Interviewer: The starting design is an antibody Fv against a GIY-YIG nuclease family protein from a Bacteroidia bacterium.

The target sequence is: MGWLYILYSKKADRFYIGSTAYPVEQRLRKHLTNHRGYTSRFKDWVIAYKELYGTYNEARKREMELKRSKDR

The starting Fv is: VH: QVQLQESGPGLVAPSQSLSITCTVSGFSLTDYTVNWVRQPPGKGLEWLGMIYRDGDTDYNSALKSRLSISKDNSKSQVFLKMNSLHTDDTARYYCARSRREIMHYWGQGTTLTVSS VL: DIVLTQSPASLSASVGETVTITCRASGNLAIFLAWYQQKQGKSPQLLVYYISNLADGVPSRFSGSGSGTQYSLKINSLQPEDFGSYYCQHTLSDPYTFGGGTKLEIK

Predicted complex (target, then binder):
Amino acid sequence: MGWLYILYSKKADRFYIGSTAYPVEQRLRKHLTNHRGYTSRFKDWVIAYKELYGTYNEARKREMELKRSKDR
Amino acid sequence: QVQLQESGPGLVAPSQSLSITCTVSGFSLTDYTVNWVRQPPGKGLEWLGMIYRDGDTDYNSALKSRLSISKDNSKSQVFLKMNSLHTDDTARYYCARSRREIMHYWGQGTTLTVSS
Amino acid sequence: DIVLTQSPASLSASVGETVTITCRASGNLAIFLAWYQQKQGKSPQLLVYYISNLADGVPSRFSGSGSGTQYSLKINSLQPEDFGSYYCQHTLSDPYTFGGGTKLEIK
Repeated sequence: MGWLYILYSKKADRFYIGSTAYPVEQRLRKHLTNHRGYTSRFKDWVIAYKELYGTYNEARKREMELKRSKDR
Repeated sequence: QVQLQESGPGLVAPSQSLSITCTVSGFSLTDYTVNWVRQPPGKGLEWLGMIYRDGDTDYNSALKSRLSISKDNSKSQVFLKMNSLHTDDTARYYCARSRREIMHYWGQGTTLTVSS
Repeated sequence: DIVLTQSPASLSASVGETVTITCRASGNLAIFLAWYQQKQGKSPQLLVYYISNLADGVPSRFSGSGSGTQYSLKINSLQPEDFGSYYCQHTLSDPYTFGGGTKLEIK
């Protein structure tokens, strides 16, 4: 089982896309307490969208497809 | 009352640079994202890029090498700059305010013609 | 890049008819699909955001629906002020592509 999720920060007016093998709410707690990485700049992230996949690798593949355009 | 107004040179020669200004009122640029969208005559809409509340930017990757978006929060102005113009850049250029990537308020647009 | 294909490209209908415009995406858009209306000579105006939410002031005769790669805008009881062009847009990944548009003309 795996989840694709999208977080939103009102303070940043930005979305963040991720994937996890765990419940998205549990993963969100890690984003809110993380001292490093993109999401550490803001503490008001909320879940805007989540979608269940049969495996984590499927969710991860979807995440990577969506992030490709951000890296150009 | 939220308003956005674009102003630009109207006519520019090929290979030159474009600068268009979006002047906003009724809101602060520190609170909303502003987008640029263009529309060639008789054709559809093309998203160009946006500038976030904190001044960070995202660009249409097909045009990124030629585009620069910046702003002056104190003057309530957002700037679109585009280099190496060619006739395909002829279009009406819009700025639009967004939150959550939803462009709820648009300017009236300004026409750019790229012609020798 | 995600490609949005709108159909039909143009459409003629009479006042009072119900019309449906479709937007097909080359990939799943999650919730990130909006519809804009553009009357001739005017700026685009938001109609629908996140697939099915009506923007403030939009008449209830407009409705959006869809999921995955198939999306629709439905206009019930067409009014004279509804003619113009309609565009879907996704904001899932760069570039935030618009569909090619549907021109709605009144018979």

How does it sit?

Designer: All structures and binding effects here are computed, not measured, and reflect how a prediction rates the interface. Numbering is sequential along each chain. HC and LC mark the antibody's heavy and light chains, and unprefixed residues are the target's.

The heavy chain's contacts are largely polar. HC Asp54 and HC Asp56 form salt bridges with Arg14, the former also with Arg41. HC Thr33 hydrogen-bonds to Asp13, and HC Arg53 to the loop backbone at Lys10 and Lys11. The light chain covers strand residues Ile6, Phe15 and Tyr49, and helical Leu66.

Interviewer: What happens with HC Y52D, HC D54K and LC S93D?

Designer: Predicted binding is essentially unchanged, so the starting design stays. In a shifted pose, HC position 52 trades packing on Arg14 for a salt bridge to Arg72, HC Lys54 loses both of the aspartate's bridges, and LC Asp93 leaves Leu66 to hydrogen-bond with Ser69. Gains may offset losses.

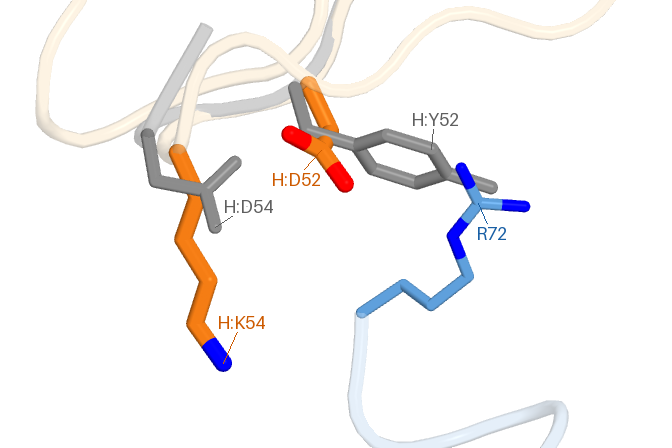
HC Y52D and HC D54K near Arg72, with the old binder overlaid on the new pose, old side chains gray, new ones orange and target residues blue. Throughout, dashed lines are the polar contacts of just the one model drawn; a bond that most other predictions lack is treated as absent in the text.

Interviewer: And HC D58N with LC L29V?

Designer: Predicted binding is sharply reduced. The original residues only graze Lys70 and Arg62, respectively, and the mutant cannot be placed reliably, so contacts don't explain the drop.

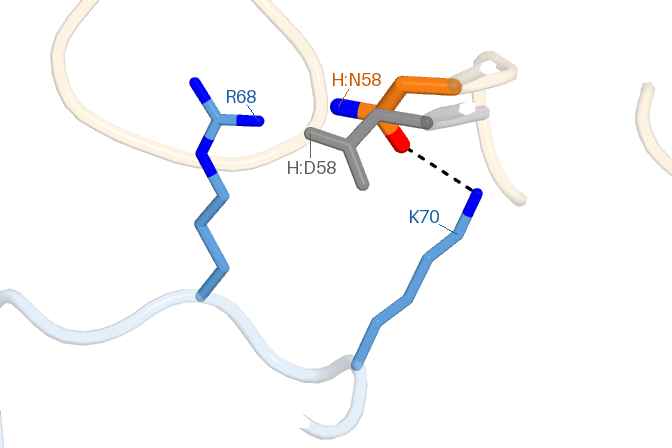
HC D58N with Arg68 and Lys70.

Interviewer: What about HC R99D, HC R100Y and LC D94N?

Designer: The score is about level, and none is kept. HC Asp99 swaps a like-charge encounter with Lys10 for a salt bridge to Arg14, and HC Tyr100 lies against Arg14 and Phe15. But the pose moves, and hydrogen bonds to Asp13 disappear, as does LC position 94's hold on Ser69.

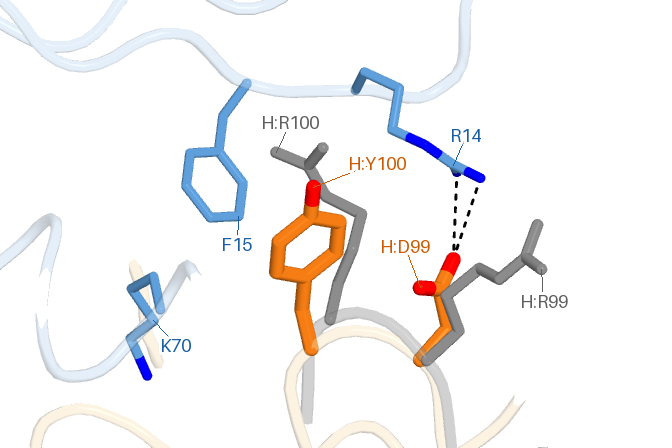
HC R100Y and HC R99D with Arg14, Phe15 and Lys70, the old binder overlaid on the new pose.

Interviewer: How do HC Y52K and HC R99F fare?

Designer: Predicted binding hardly changes, and neither is kept. HC Lys52 leaves Arg14 and bonds to the backbone of Arg72, despite their like charges, while HC Phe99 merely brushes Asp13. The shifted pose again gives up hydrogen bonds to the target's loop.

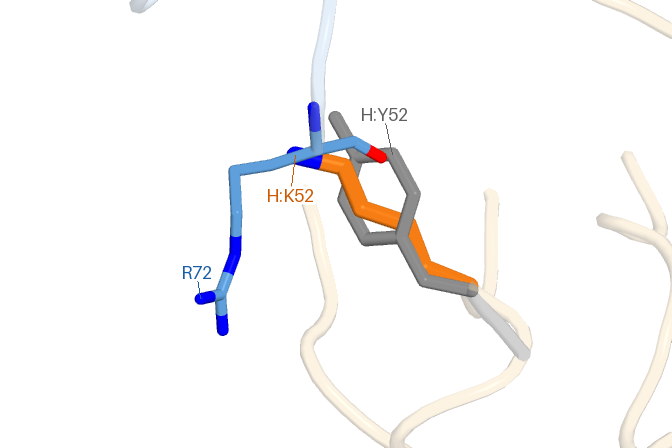
HC Y52K beside Arg72, the old binder overlaid on the new pose.

Interviewer: And HC D58E, HC R99Y and HC R100S?

Designer: That mutant is far inferior by the score, with no dependable pose. Serine probably cannot replace HC Arg100's packing against Tyr8 and Phe15, but the other replacements could also be responsible.

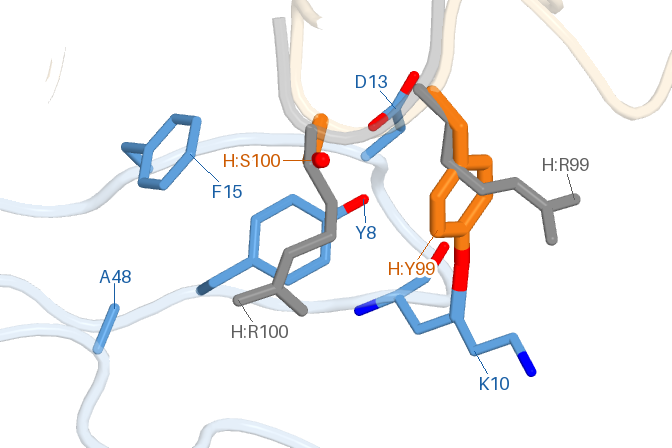
HC R100S and HC R99Y with Tyr8, Lys10, Asp13 and Phe15.

Interviewer: What comes of HC D54T, HC D58N and LC Y96D?

Designer: Predicted binding is reduced. The pose shifts, and none of the new residues holds a lasting contact. Losing HC Asp54's salt bridges and LC Tyr96's hydrogen bond to Lys70 may contribute.

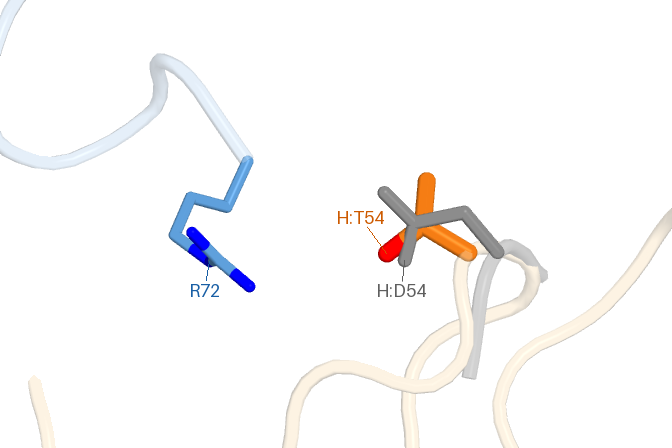
HC D54T with Arg72, the old binder overlaid on the new pose.

Interviewer: And HC E101N with LC S93V?

Designer: Predicted binding is improved, making this the best design so far. HC position 101 still touches Phe15, and LC position 93 still touches Leu66. Plausibly a neutral amide suits the aromatic neighbor better than a charge, and valine suits leucine better than serine does. Their shares can't be separated, and some contacts lapse, including LC Tyr96's bond to Lys70.

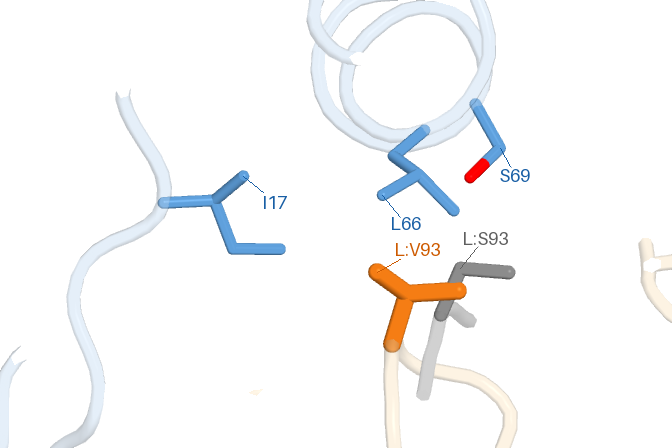
LC S93V with Ile17, Leu66 and Ser69.

Interviewer: From there, what do HC T33N and LC F32W do?

Designer: They reduce predicted binding. HC Asn33 keeps the bond to Asp13, and LC Trp32 adds Ala48 and Tyr49 to the phenylalanine's partners, Ile6 and Phe15. HC Arg53 stops packing against Asp13, but the contacts offer no clear cause.

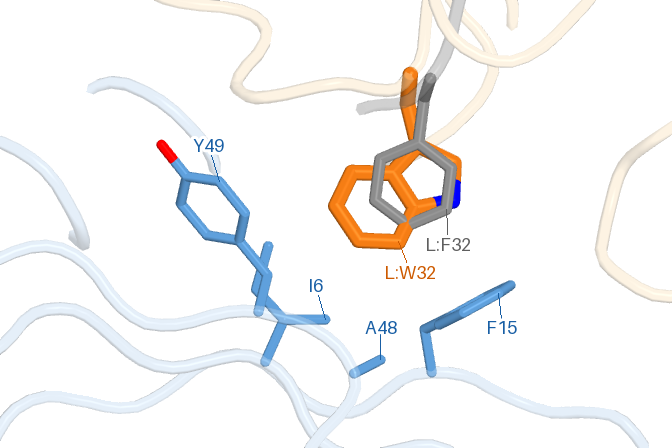
LC F32W with Ile6, Phe15, Ala48 and Tyr49.

Interviewer: What about HC N101E, LC L92S and LC V93S?

Designer: Predicted binding is greatly reduced. The antibody sits differently, with HC Glu101 leaving Phe15 to pair with Lys70. Neither serine keeps a real hold on Leu66, suggesting that nonpolar packing there helps anchor the pose.

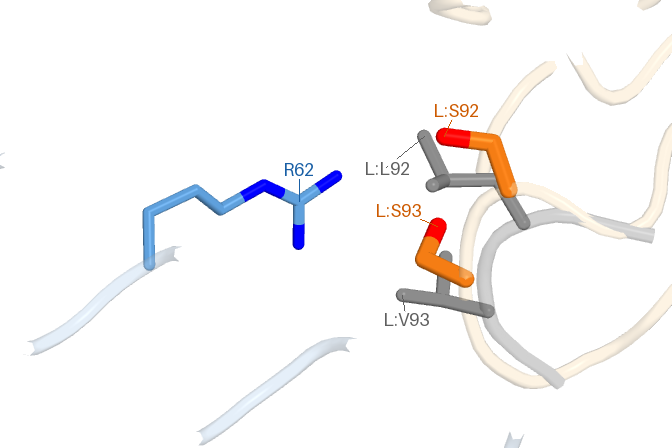
LC L92S and LC V93S with Arg62, the old binder overlaid on the new pose.

Interviewer: And LC I31F with LC L92I?

Designer: This mutant is superior by the score, and both carry forward. LC Phe31 reaches beyond Tyr49 to Phe15 and Ala48, while LC Ile92 adds Ile17 to Leu66. Fuller coverage of this hydrophobic surface probably helps, as may a new salt bridge from LC Asp94 to Lys70.

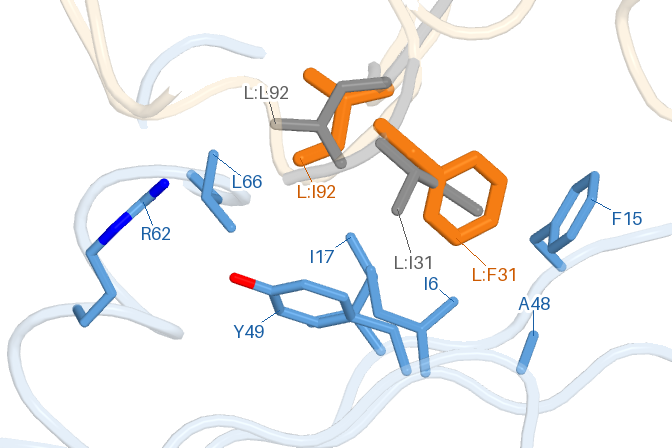
LC I31F and LC L92I with Phe15, Ile17, Ala48, Tyr49 and Leu66.

Interviewer: How do HC R53P and HC I102V fare?

Designer: Predicted binding is reduced. Proline still touches Asp13 but cannot donate arginine's hydrogen bonds to the backbone of Lys10 and Lys11. HC position 102 has no stable contact either way, and the pair leaves the cause open.

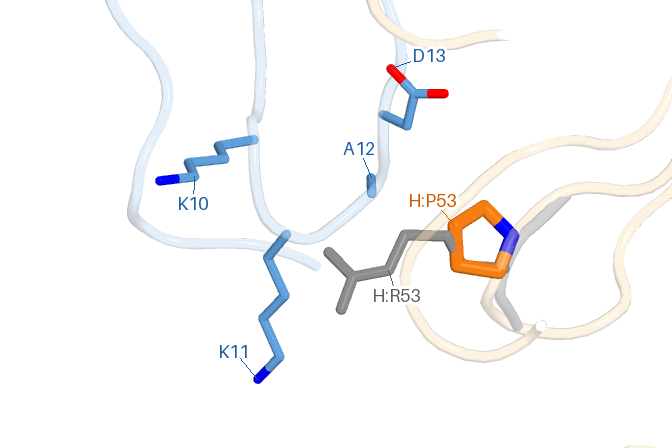
HC R53P with Lys10, Lys11, Ala12 and Asp13.

Interviewer: What about LC A30V, LC I92L and LC D94E?

Designer: They improve predicted binding and give the best design so far. Where alanine meets only Tyr49, LC Val30 also reaches Ile6 and Leu66, apparently filling space between strands and helix. LC Leu92 gives up Ile17 but retains Leu66. LC Glu94 preserves the bridge to Lys70, which LC Val93 now touches too.

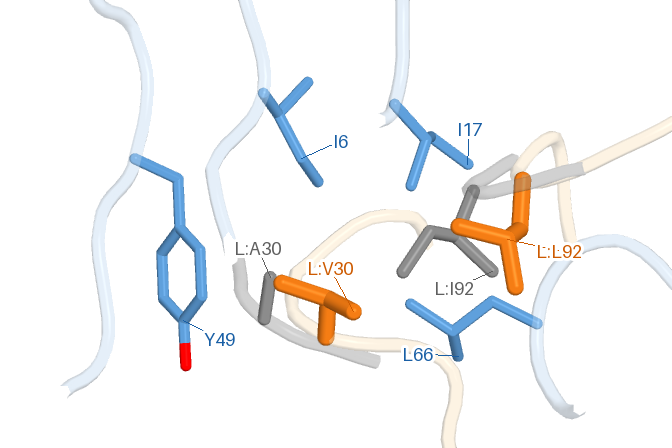
LC A30V and LC I92L with Ile6, Ile17, Tyr49 and Leu66.

Interviewer: And HC R53P with HC H104Q?

Designer: Predicted binding is about the same, and neither is adopted. HC position 104 has no steady partner before or after. Proline again loses the backbone bonds, so they seem dispensable in this background.

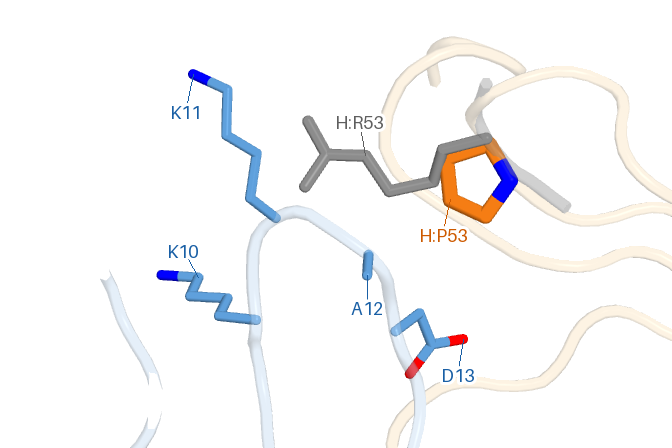
HC R53P beside Lys10 through Asp13.

Interviewer: What happens with HC R99A, HC R100Y and LC E94Y?

Designer: The mutant is inferior by the score. HC Tyr100 preserves the arginine's contacts with Tyr8 and Asp13, but HC Ala99 nearly loses HC Arg99's contact with Asp13. LC Tyr94 gains a backbone bond to Ser69 and rests on Lys70 without pairing its charge. Either loss could matter.

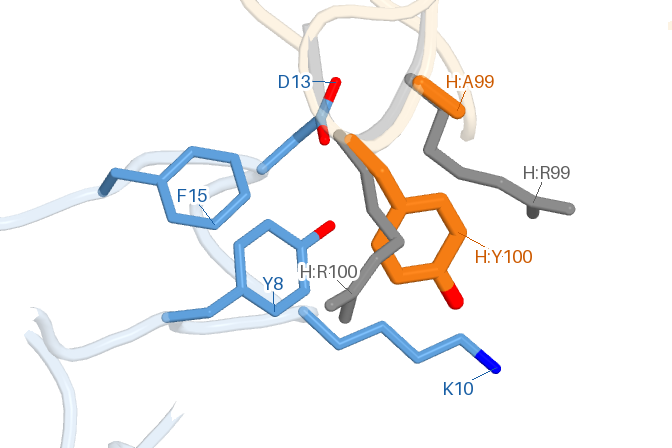
HC R100Y and HC R99A with Tyr8, Lys10, Asp13 and Phe15.

Interviewer: And HC R53P, LC T91S and LC Y96W?

Designer: There is little change in predicted binding, so these aren't kept. Proline retains only Asp13, and neither light-chain position engages the target steadily before or after, which may explain the tolerance.

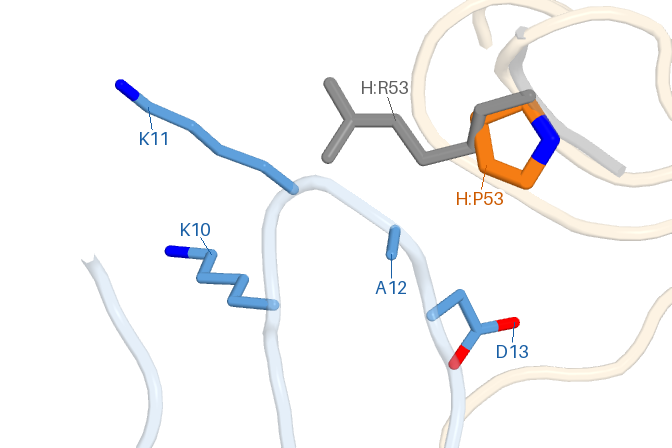
HC R53P near Lys10, Lys11, Ala12 and Asp13.

Interviewer: What about HC D56Y, HC N101Y and LC L92M?

Designer: Predicted binding is reduced. HC Tyr101 adds packing on Arg14 and a bond to Phe15's backbone, and LC Met92 adds Ile17. However, HC Tyr56 merely leans on Arg14, where aspartate bridges both Arg14 and Arg41. The lost charge pairing may outweigh the extra packing.

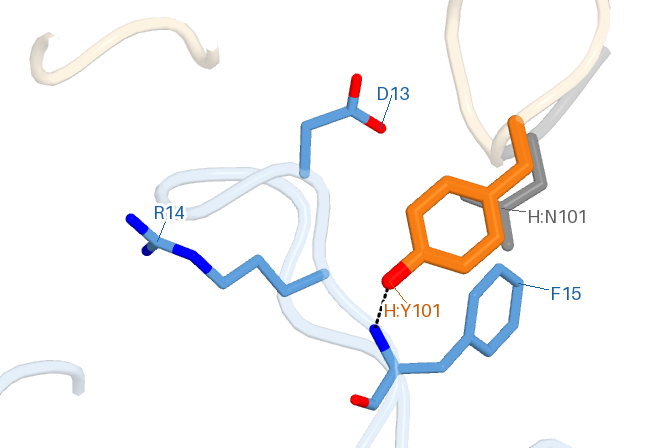
HC N101Y with Asp13, Arg14 and Phe15.

Interviewer: How do HC R99Q and HC I102V fare?

Designer: They leave predicted binding roughly unchanged and aren't kept. Glutamine only skims Tyr8, Lys10 and Asp13, so arginine's packing on Asp13 seems to matter little. HC position 102 still lacks a steady contact.

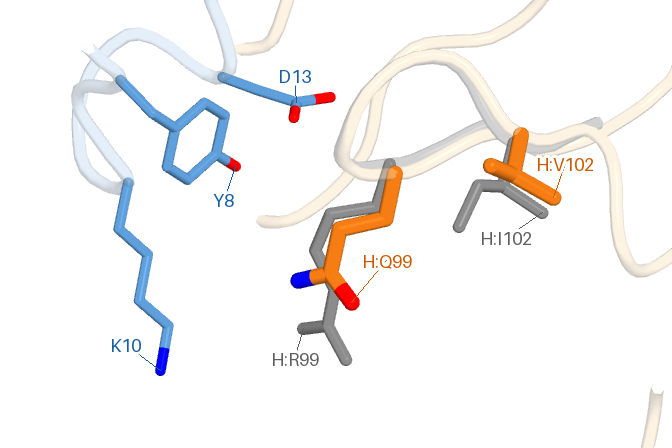
HC R99Q and HC I102V with Tyr8, Lys10 and Asp13.

Interviewer: And HC N101E, LC V30L and LC E94D?

Designer: By the score, that mutant is far inferior. LC Leu30 keeps Tyr49 but loses Ile6 and Leu66, the shorter LC Asp94 loses Lys70, and HC Glu101 returns a charge beside Phe15. Aspartate does reach Lys70 in an earlier design, so length alone is unlikely to be the explanation.

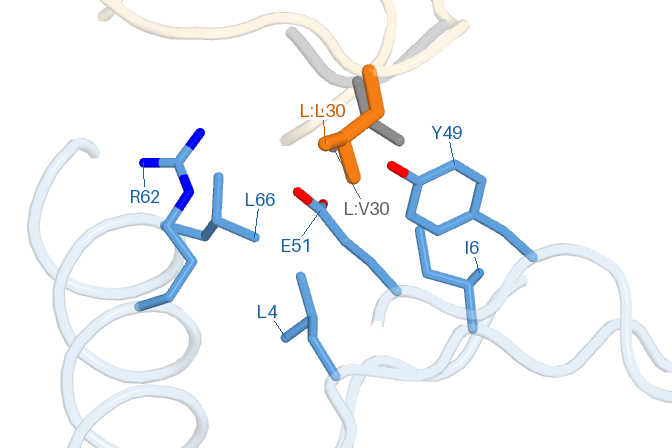
LC V30L with Ile6, Tyr49 and Leu66.

Interviewer: Which design is best overall?

Designer: The one carrying HC E101N, LC A30V, LC I31F, LC S93V and LC D94E. Its predicted binding is greatly improved over the start, and its interface is confidently modelled.

Its sequence is: VH: QVQLQESGPGLVAPSQSLSITCTVSGFSLTDYTVNWVRQPPGKGLEWLGMIYRDGDTDYNSALKSRLSISKDNSKSQVFLKMNSLHTDDTARYYCARSRRNIMHYWGQGTTLTVSS VL: DIVLTQSPASLSASVGETVTITCRASGNLVFFLAWYQQKQGKSPQLLVYYISNLADGVPSRFSGSGSGTQYSLKINSLQPEDFGSYYCQHTLVEPYTFGGGTKLEIK

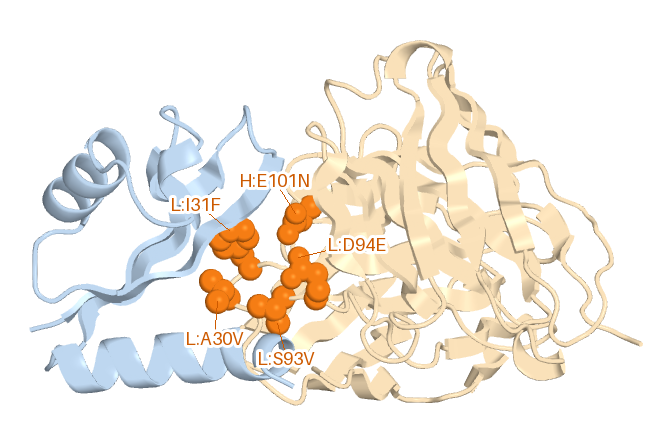
The final complex, with the target pale blue, the binder pale orange and side chains that differ from the start as orange spheres.

Interviewer: What does this target want from a binder?

Designer: The replacements come in groups, so individual roles are inferred. The predictions favor well-fitted nonpolar side chains over Ile6, Phe15, Tyr49 and Leu66: LC Val30, LC Phe31, LC Phe32, and leucine or isoleucine at LC position 92, with LC Val93 alongside. They favor acids facing the basic residues, with HC Asp54 and HC Asp56 at Arg14 and Arg41, and LC Glu94 at Lys70. Neutral HC Asn101 suits Phe15, while HC Thr33 and HC Arg100 hold Asp13.

They disfavor combinations that put serines by Leu66, return glutamate to HC position 101, alter HC Asp58, or trade salt-bridging acids for tyrosine. Bulk alone is no guide, since mutants carrying LC Trp32 or LC Leu30 have reduced predicted binding.